# Side-chain substitutions in a nanobody against a Clostridium FeoA-like protein

The target was the ferrous iron transporter FeoA-like domain-containing protein from Clostridium.

Target sequence: MTIYNMKVGQTGTVRDIIGDPRLAKRLKALGCVKGTQVKIKLVAPLGDPILISFRGFDLAIRKNDAKNIYLNV

Starting nanobody, numbered sequentially along the chain: QVQLVESGGGLVQAGGSLRLSCAASGRTFSIDAVGWFRQAPGKEREIVGAIIWSTGYTYYADSVRGRVTISRDYAQNTVYLQMNSLKPEDTAVYYCAADEYGMILSKGADKHADYWGQGTQVTVSS

Backbone model:
Amino acid sequence: MTIYNMKVGQTGTVRDIIGDPRLAKRLKALGCVKGTQVKIKLVAPLGDPILISFRGFDLAIRKNDAKNIYLNV
Amino acid sequence: QVQLVESGGGLVQAGGSLRLSCAASGRTFSIDAVGWFRQAPGKEREIVGAIIWSTGYTYYADSVRGRVTISRDYAQNTVYLQMNSLKPEDTAVYYCAADEYGMILSKGADKHADYWGQGTQVTVSS
């Protein structure tokens, strides 16, 4: 299940991040790695951006990036 | 590389309005989001609000919600911060910042943005 397919309030743990390696590197720098718990806090109109929370950070990510982040729910 | 230059700061009376500009140059096509931050003396730098470059979606911190508007001029590669009903507590150096992937909206965001401007001073007198 990707972040894009999740609803506000759902949580999961990071399984895999695919696509642009620069996104994966930025998430790793913030401590968002395989096994990190992530919560969906807000989905903007048209599904873009999506606000996620992990390790005390709130991060606004784009719809296309949300489709590349896989969680275990 | 991306360069960001803030302008439009100055001295304004309480209750007044001010528009700040953040002009971007260089490899601007890589920017995903632009945020406005401020730092008052003796305080940590804090987010004021942000705009997603391609969609125009805006976010505002609770402390300024209803008093500020962020907009963009796509042709000029410029983001604006319109501030109304200014208070002495809004006195700070205002910075713009840009992110390529994901915009950090929480406290501590100032440590993780990809590009920063040098800041512009806003002083609100009573």
């Amino acid at each position: 299940m990707t972040i894009y397919n999740m609803k506000v309030g759902q949580t999961g743990t990071v399984r895999d991040i695919i696509g642009d390696p620069r996104l994966a590197k930025r998430l790793k720098a913030l401590g968002c790695v395989k096994g990190t718990q992530v919560k969906i806090k807000l989905v903007a109109p048209l599904g873009d951006p999506i606000l996620i929370s992990f390790r005390g950070f709130d991060l606004a990510i784009r719809k296309n990036d949300a489709k590349n982040i896989y969680l275990n729910v | 590389q991306v360069q960001l230059v803030e302008s439009g700061g100055g001295l304004v009376q309480a209750g007044g309005s001010l528009r700040l500009s953040c002009a971007a140059s260089g490899r601007t096509f890589s920017i995903d989001a632009v945020g406005w931050f401020r730092q008052a003396p003796g305080k940590e730098r804090e987010i004021v609000g942000a705009i997603i470059w391609s969609t125009g979606y805006t976010y505002y911190a609770d402390s300024v919600r209803g008093r500020v508007t962020i907009s963009r001029d796509y042709a000029q590669n410029t983001v604006y911060l319109q501030m109304n009903s200014l208070k002495p507590e809004d006195t700070a150096v205002y910075y713009c910042a840009a992110d390529e992937y994901g915009m950090i909206l929480s406290k501590g965001a100032d440590k993780h943005a990809d590009y920063w401007g040098q800041g512009t001073q806003v002083t609100v007198s009573s």

All structures here were predicted by computer, and each outcome reflects a calculation on their interfaces rather than a measurement.

## CDR3 along the target's strand

In round 1, I104A/L105F reduced predicted binding. The binder's I104 had rested against target L30, while L105 touched target L51 and A60 and made a backbone hydrogen bond with D58. The variant could not be placed reliably, so neither the smaller alanine nor the bulkier phenylalanine could be singled out.

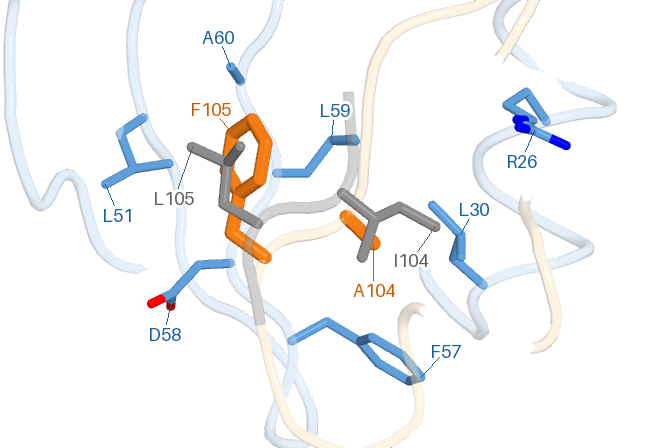
I104A/L105F near target L30, L51, D58 and A60, with old side chains in gray, new ones in orange and target residues in blue. In every panel, a dashed line is a polar contact in that particular model; only those that persist from model to model count as bonds in the text.

Round 2 tried M103N, which was predicted to be harmful. The methionine's backbone had hydrogen-bonded to that of target A60, and with asparagine no dependable pose emerged. A small polar side chain may support this strand pairing poorly.

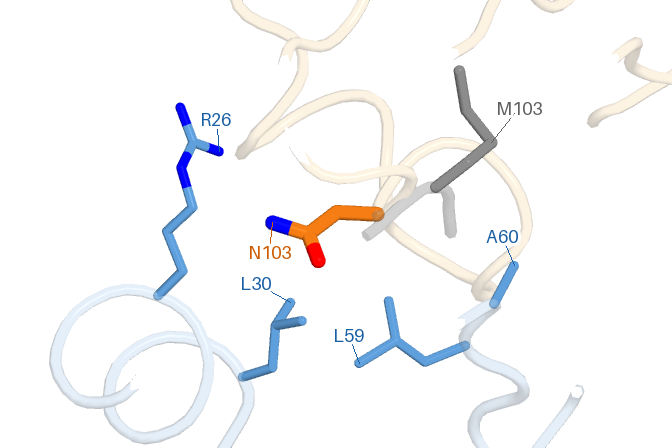
M103N beside target L59 and A60.

## CDR1 near target D48 and R62

With D32Y in round 3, the modelled interface improved. The aspartate had formed a salt bridge with target R62. Tyrosine lay against target D48, I61 and R62, hydrogen-bonding to D48 and to the backbone of the other two. The binder's I52 and S54 lost touch with R62, but its E100 gained a backbone hydrogen bond there. A ring with a polar tip apparently outweighed the charge pair, and D32Y entered the working design.

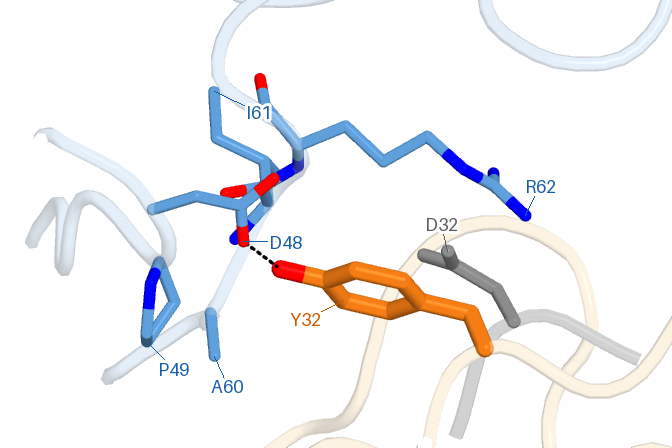
D32Y with target D48, I61 and R62.

Y32R, in round 4, sharply reduced predicted binding. Tyrosine's contacts gave way to a complex too uncertain to interpret. Although target D48 offered an opposite charge, repulsion from target R62 and loss of the ring may have mattered more.

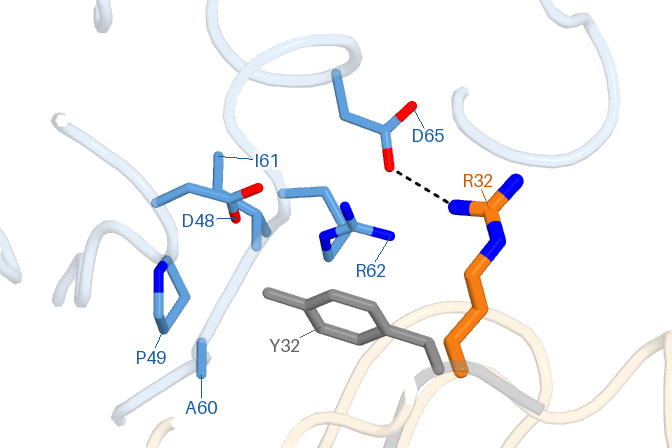
Y32R near target D48, R62 and D65.

## CDR3 against the target's helix

Round 5 introduced H112R and left predicted binding essentially unchanged. Like histidine, arginine touched target L30 and kept a hydrogen bond to target R26 through the backbone, which suggested little dependence on the side chain. H112 was retained.

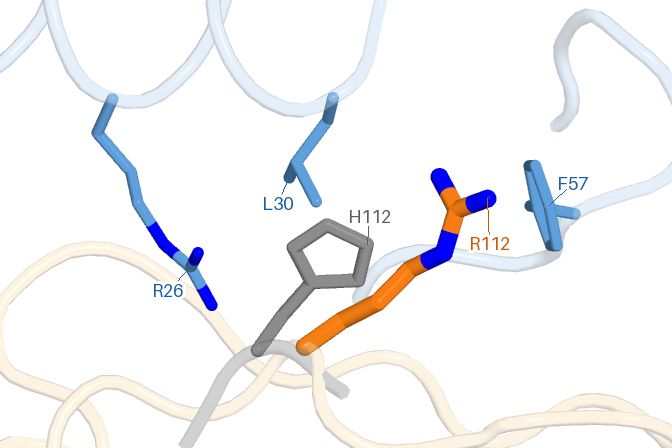
H112R next to target R26 and L30.

The modelled interface improved greatly with Y101F/G102Y in round 6. At binder position 101, phenylalanine gave up a hydrogen bond to target R22 but spread across D20, R22, L23, R26 and R62. At 102, where glycine had only grazed the target, tyrosine met L23, R26, L30, L59 and I61 and hydrogen-bonded to R26. Covering this largely nonpolar patch between helix and strand probably helped, though the substitutions were not tested separately. Both joined the working design.

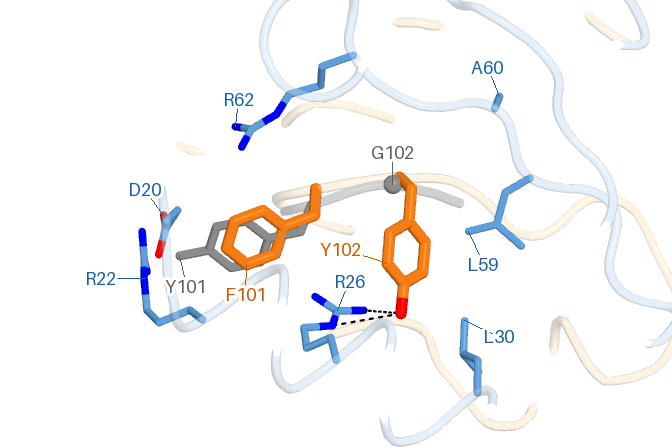
Y101F/G102Y among target D20, R22, R26, L30, L59 and R62.

## CDR3 and CDR2 across the strands and loops

M103Y/S106D, in round 7, was predicted to be harmless but was not adopted. The binder's Y103 preserved the backbone bond to target A60. Serine 106 had nestled against target F57 and D58 and hydrogen-bonded to the D58 backbone, whereas aspartate only skimmed them. New contacts from the binder's F101 and L105 may have offset this and other losses.

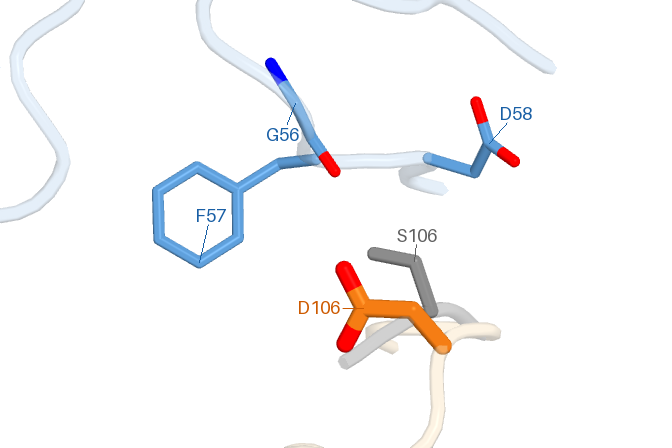
S106D beside target G56, F57 and D58.

Predicted binding was about the same after Y57H in round 8, so tyrosine stayed. The smaller ring still covered target A44 and P49 but no longer reached L42. The binder's Y59 came into contact with P49, possibly compensating.

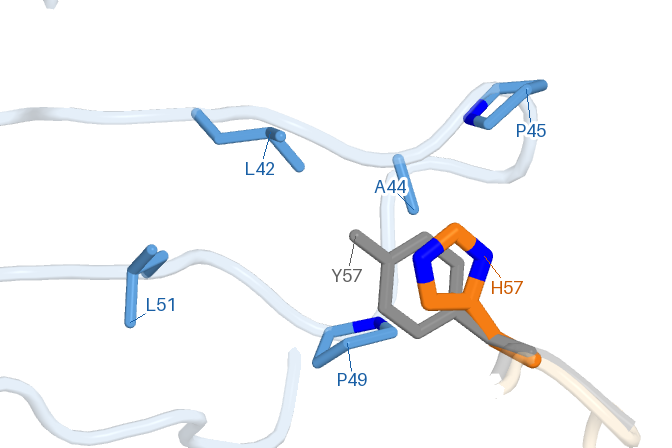
Y57H near target L42, A44 and P49.

In round 9, E100V/S106Y made the modelled interface deteriorate badly. Valine lost the glutamate's salt bridge to target R22 and its backbone bond to R62. Y106 leaned on target L51, D58, L59 and A60 without serine's hydrogen bond. The whole binder shifted, and its Y32 separated from target D48. Either the lost charge or the added bulk could have been responsible.

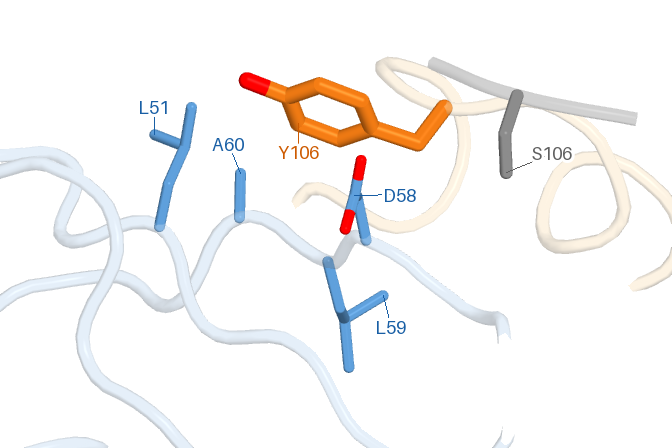
S106Y with target L51, D58, L59 and A60, the old binder laid onto the new pose.

Round 10 paired I52T/Y102V, with no appreciable change in predicted binding. Threonine touched target P49 as isoleucine had. Of the tyrosine's broad contacts, valine kept only target L59, while the binder's M103 and L105 gained contacts along the strand. Position 102 evidently tolerated a smaller nonpolar residue, at least in this pairing. Neither substitution was kept.

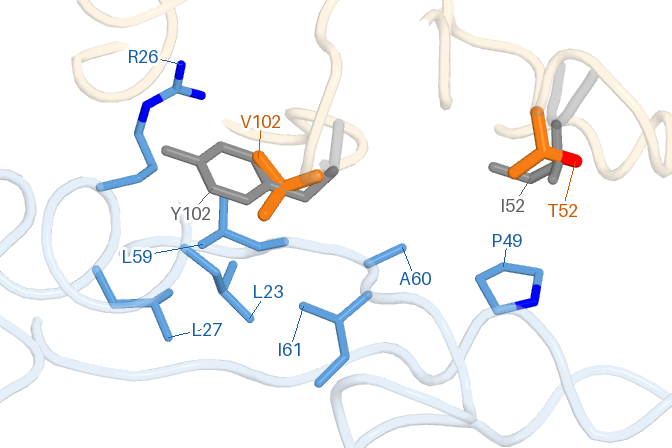
I52T/Y102V with target L23, R26, P49, L59 and I61.

## CDR1 and CDR3 around target R22, R26 and R62

Y32R/S106P was predicted to be very harmful in round 11, and yielded no trustworthy pose. Arginine again displaced the ring that had spanned target D48, I61 and R62, and proline could not donate a hydrogen bond to the target's D58 backbone as serine had. Y32R alone had been similarly damaging, so the proline's share was unknown.

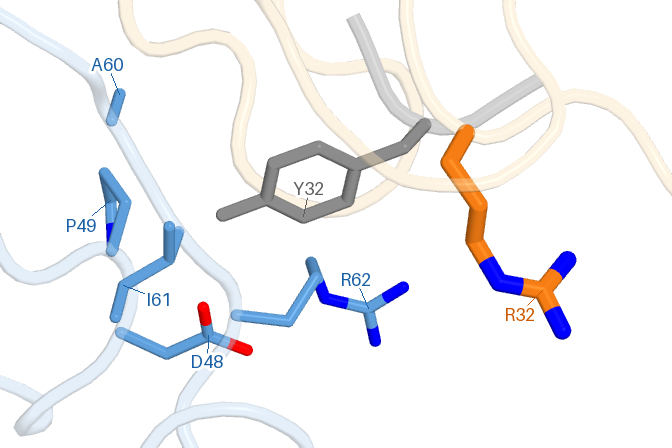
Y32R near target D48, I61 and R62.

Round 12 tested Y32F/Y102D, and predicted binding fell. Phenylalanine lay against target A60, I61 and R62 but lacked tyrosine's hydrogen bonds. Aspartate formed a salt bridge with target R26 and still touched L59 and I61, yet lost L23 and L30. The new charge pair apparently did not repay the combined losses.

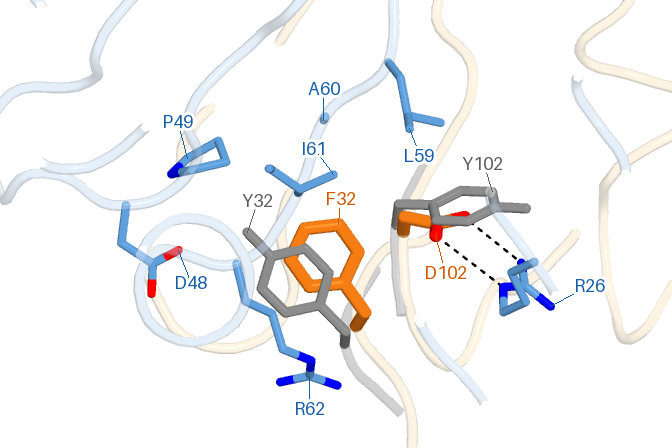
Y32F/Y102D with target R26, D48, L59, I61 and R62.

The modelled interface deteriorated steeply with Y32K in round 13. Lysine merely brushed target R62 and replaced none of tyrosine's hydrogen bonds to the target's D48 and I61. Together with the arginine result, this suggested that a flexible, positive side chain was ill-suited to a site beside R62.

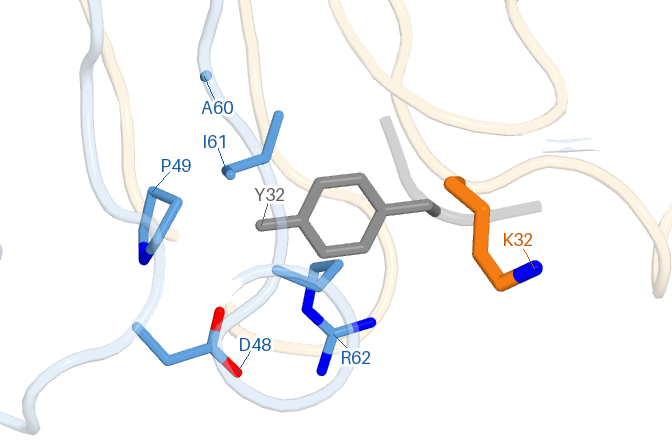
Y32K near target D48, I61 and R62.

Round 14 made E100R, and predicted binding was greatly reduced. Where glutamate had paired with target R22, arginine put a like charge nearby, and the backbone bond to target R62 disappeared. The binder's Y32 also lost its hold on target D48 and the I61 backbone. Repulsion was a likely cause, and this single substitution supported a preference for an acid here.

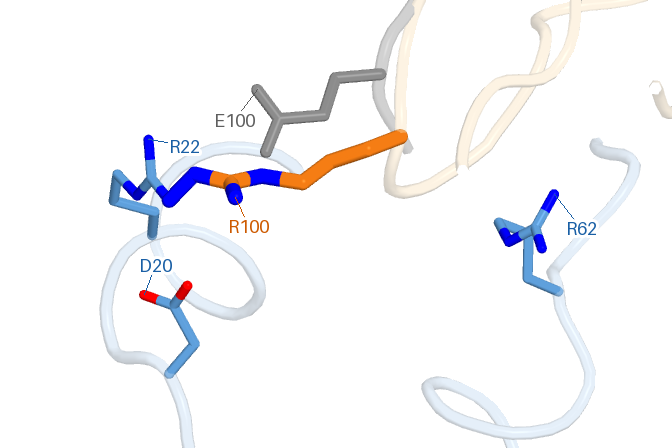
E100R facing target D20, R22 and R62.

Y32F/T55S, in round 15, was predicted to be harmful. This time phenylalanine held no consistent contact with the target. Binder position 55 was marginal both before and after, skimming target D48 as threonine and L46 as serine. The missing tyrosine hydroxyl was the likelier cause, although Y32F was never tested alone.

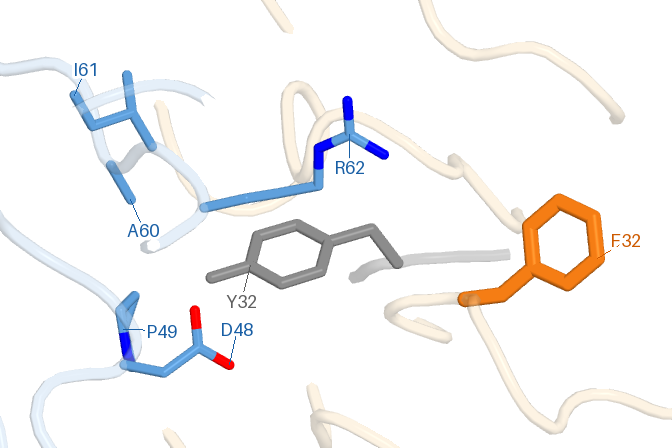
Y32F near target D48, I61 and R62.

## The middle of CDR3

In round 16, M103V improved predicted binding. The backbone bond to target A60 persisted, and the binder's F101 gained one to target R62, while its D99, Y102 and H112 lost polar contacts with target R26. These contacts did not clearly explain the gain. Valine favors an extended backbone and may have steadied the strand pairing, consistent with tyrosine being tolerated and asparagine harmful. M103V was carried into the working design.

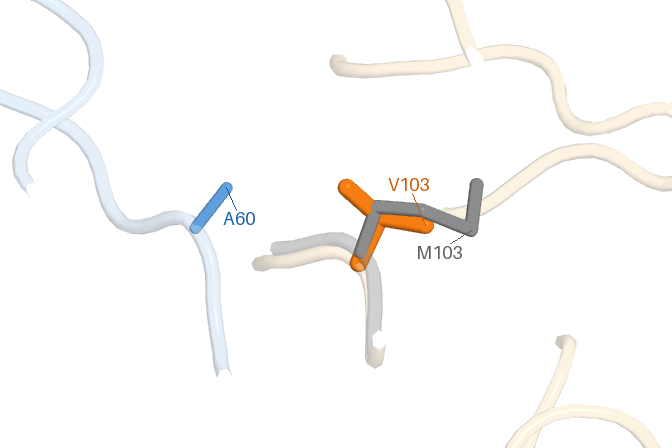
M103V beside target A60.

F101W left the modelled interface no better or worse overall in round 17. Tryptophan kept phenylalanine's contacts with target R22, L23 and R26 and its backbone bond to R62, and also reached D20. The binder's E100 lost its salt bridge to R22, perhaps cancelling any benefit from the larger ring. F101 remained.

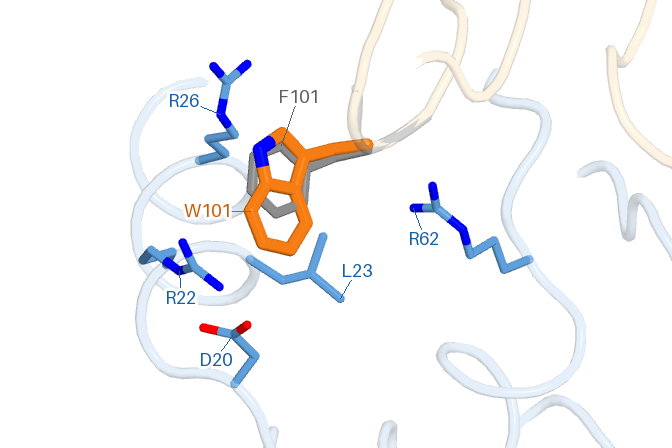
F101W against target D20, R22, L23, R26 and R62.

With Y102E in round 18, predicted binding dropped markedly. Glutamate gained a salt bridge to target R26 and still touched L59 and I61, but abandoned the tyrosine's contacts with L23, L27 and L30. Since valine had been tolerated, placing a charge in this leucine-rich patch probably mattered more than losing size.

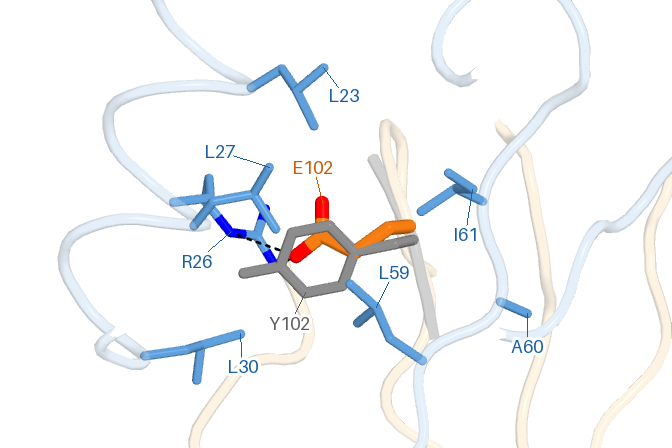
Y102E among target L23, R26, L27, L30, L59 and I61.

## The whole interface

The best design came from round 16 and carried D32Y/Y101F/G102Y/M103V. Its predicted binding was greatly improved over the start, and its interface was modelled with confidence.

Final sequence: QVQLVESGGGLVQAGGSLRLSCAASGRTFSIYAVGWFRQAPGKEREIVGAIIWSTGYTYYADSVRGRVTISRDYAQNTVYLQMNSLKPEDTAVYYCAADEFYVILSKGADKHADYWGQGTQVTVSS

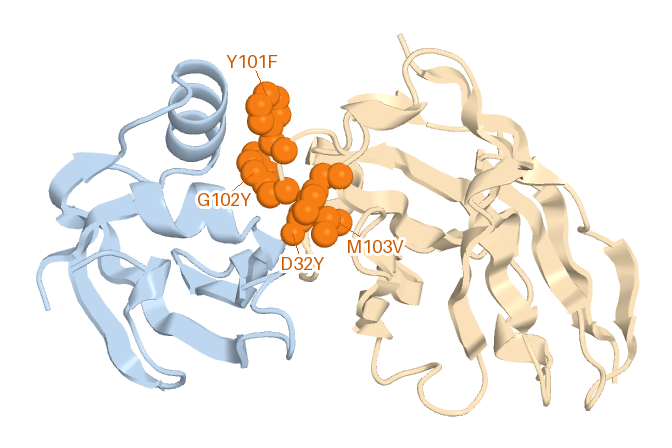
The final complex, with the target in pale blue, the binder in pale orange and side chains that differ from the start as orange spheres.

The predictions favored a binder whose CDR3 covered the nonpolar patch between the target's helix and strand. That meant an aromatic ring at 101 against target R22, L23 and R26, and an uncharged residue at 102 among the target's leucines and I61, with tyrosine reaching furthest. Valine was preferred at 103, whose backbone paired with target A60. The binder's I104, L105 and S106 continued along the strand and were best left in place, though they were only changed in combinations.

Around this core, the models favored tyrosine at binder position 32, linking target D48 to I61 and R62, and glutamate at 100 opposite target R22. The binder's D114 supplied a salt bridge to target R26 but was never varied. Positions 52, 57 and 112 accepted the replacements tried.

The predictions argued against positive charge at 32 or 100, asparagine at 103 and, less firmly, removing the hydroxyl at 32. They also disfavored an acid at 102, even when it formed a salt bridge with target R26.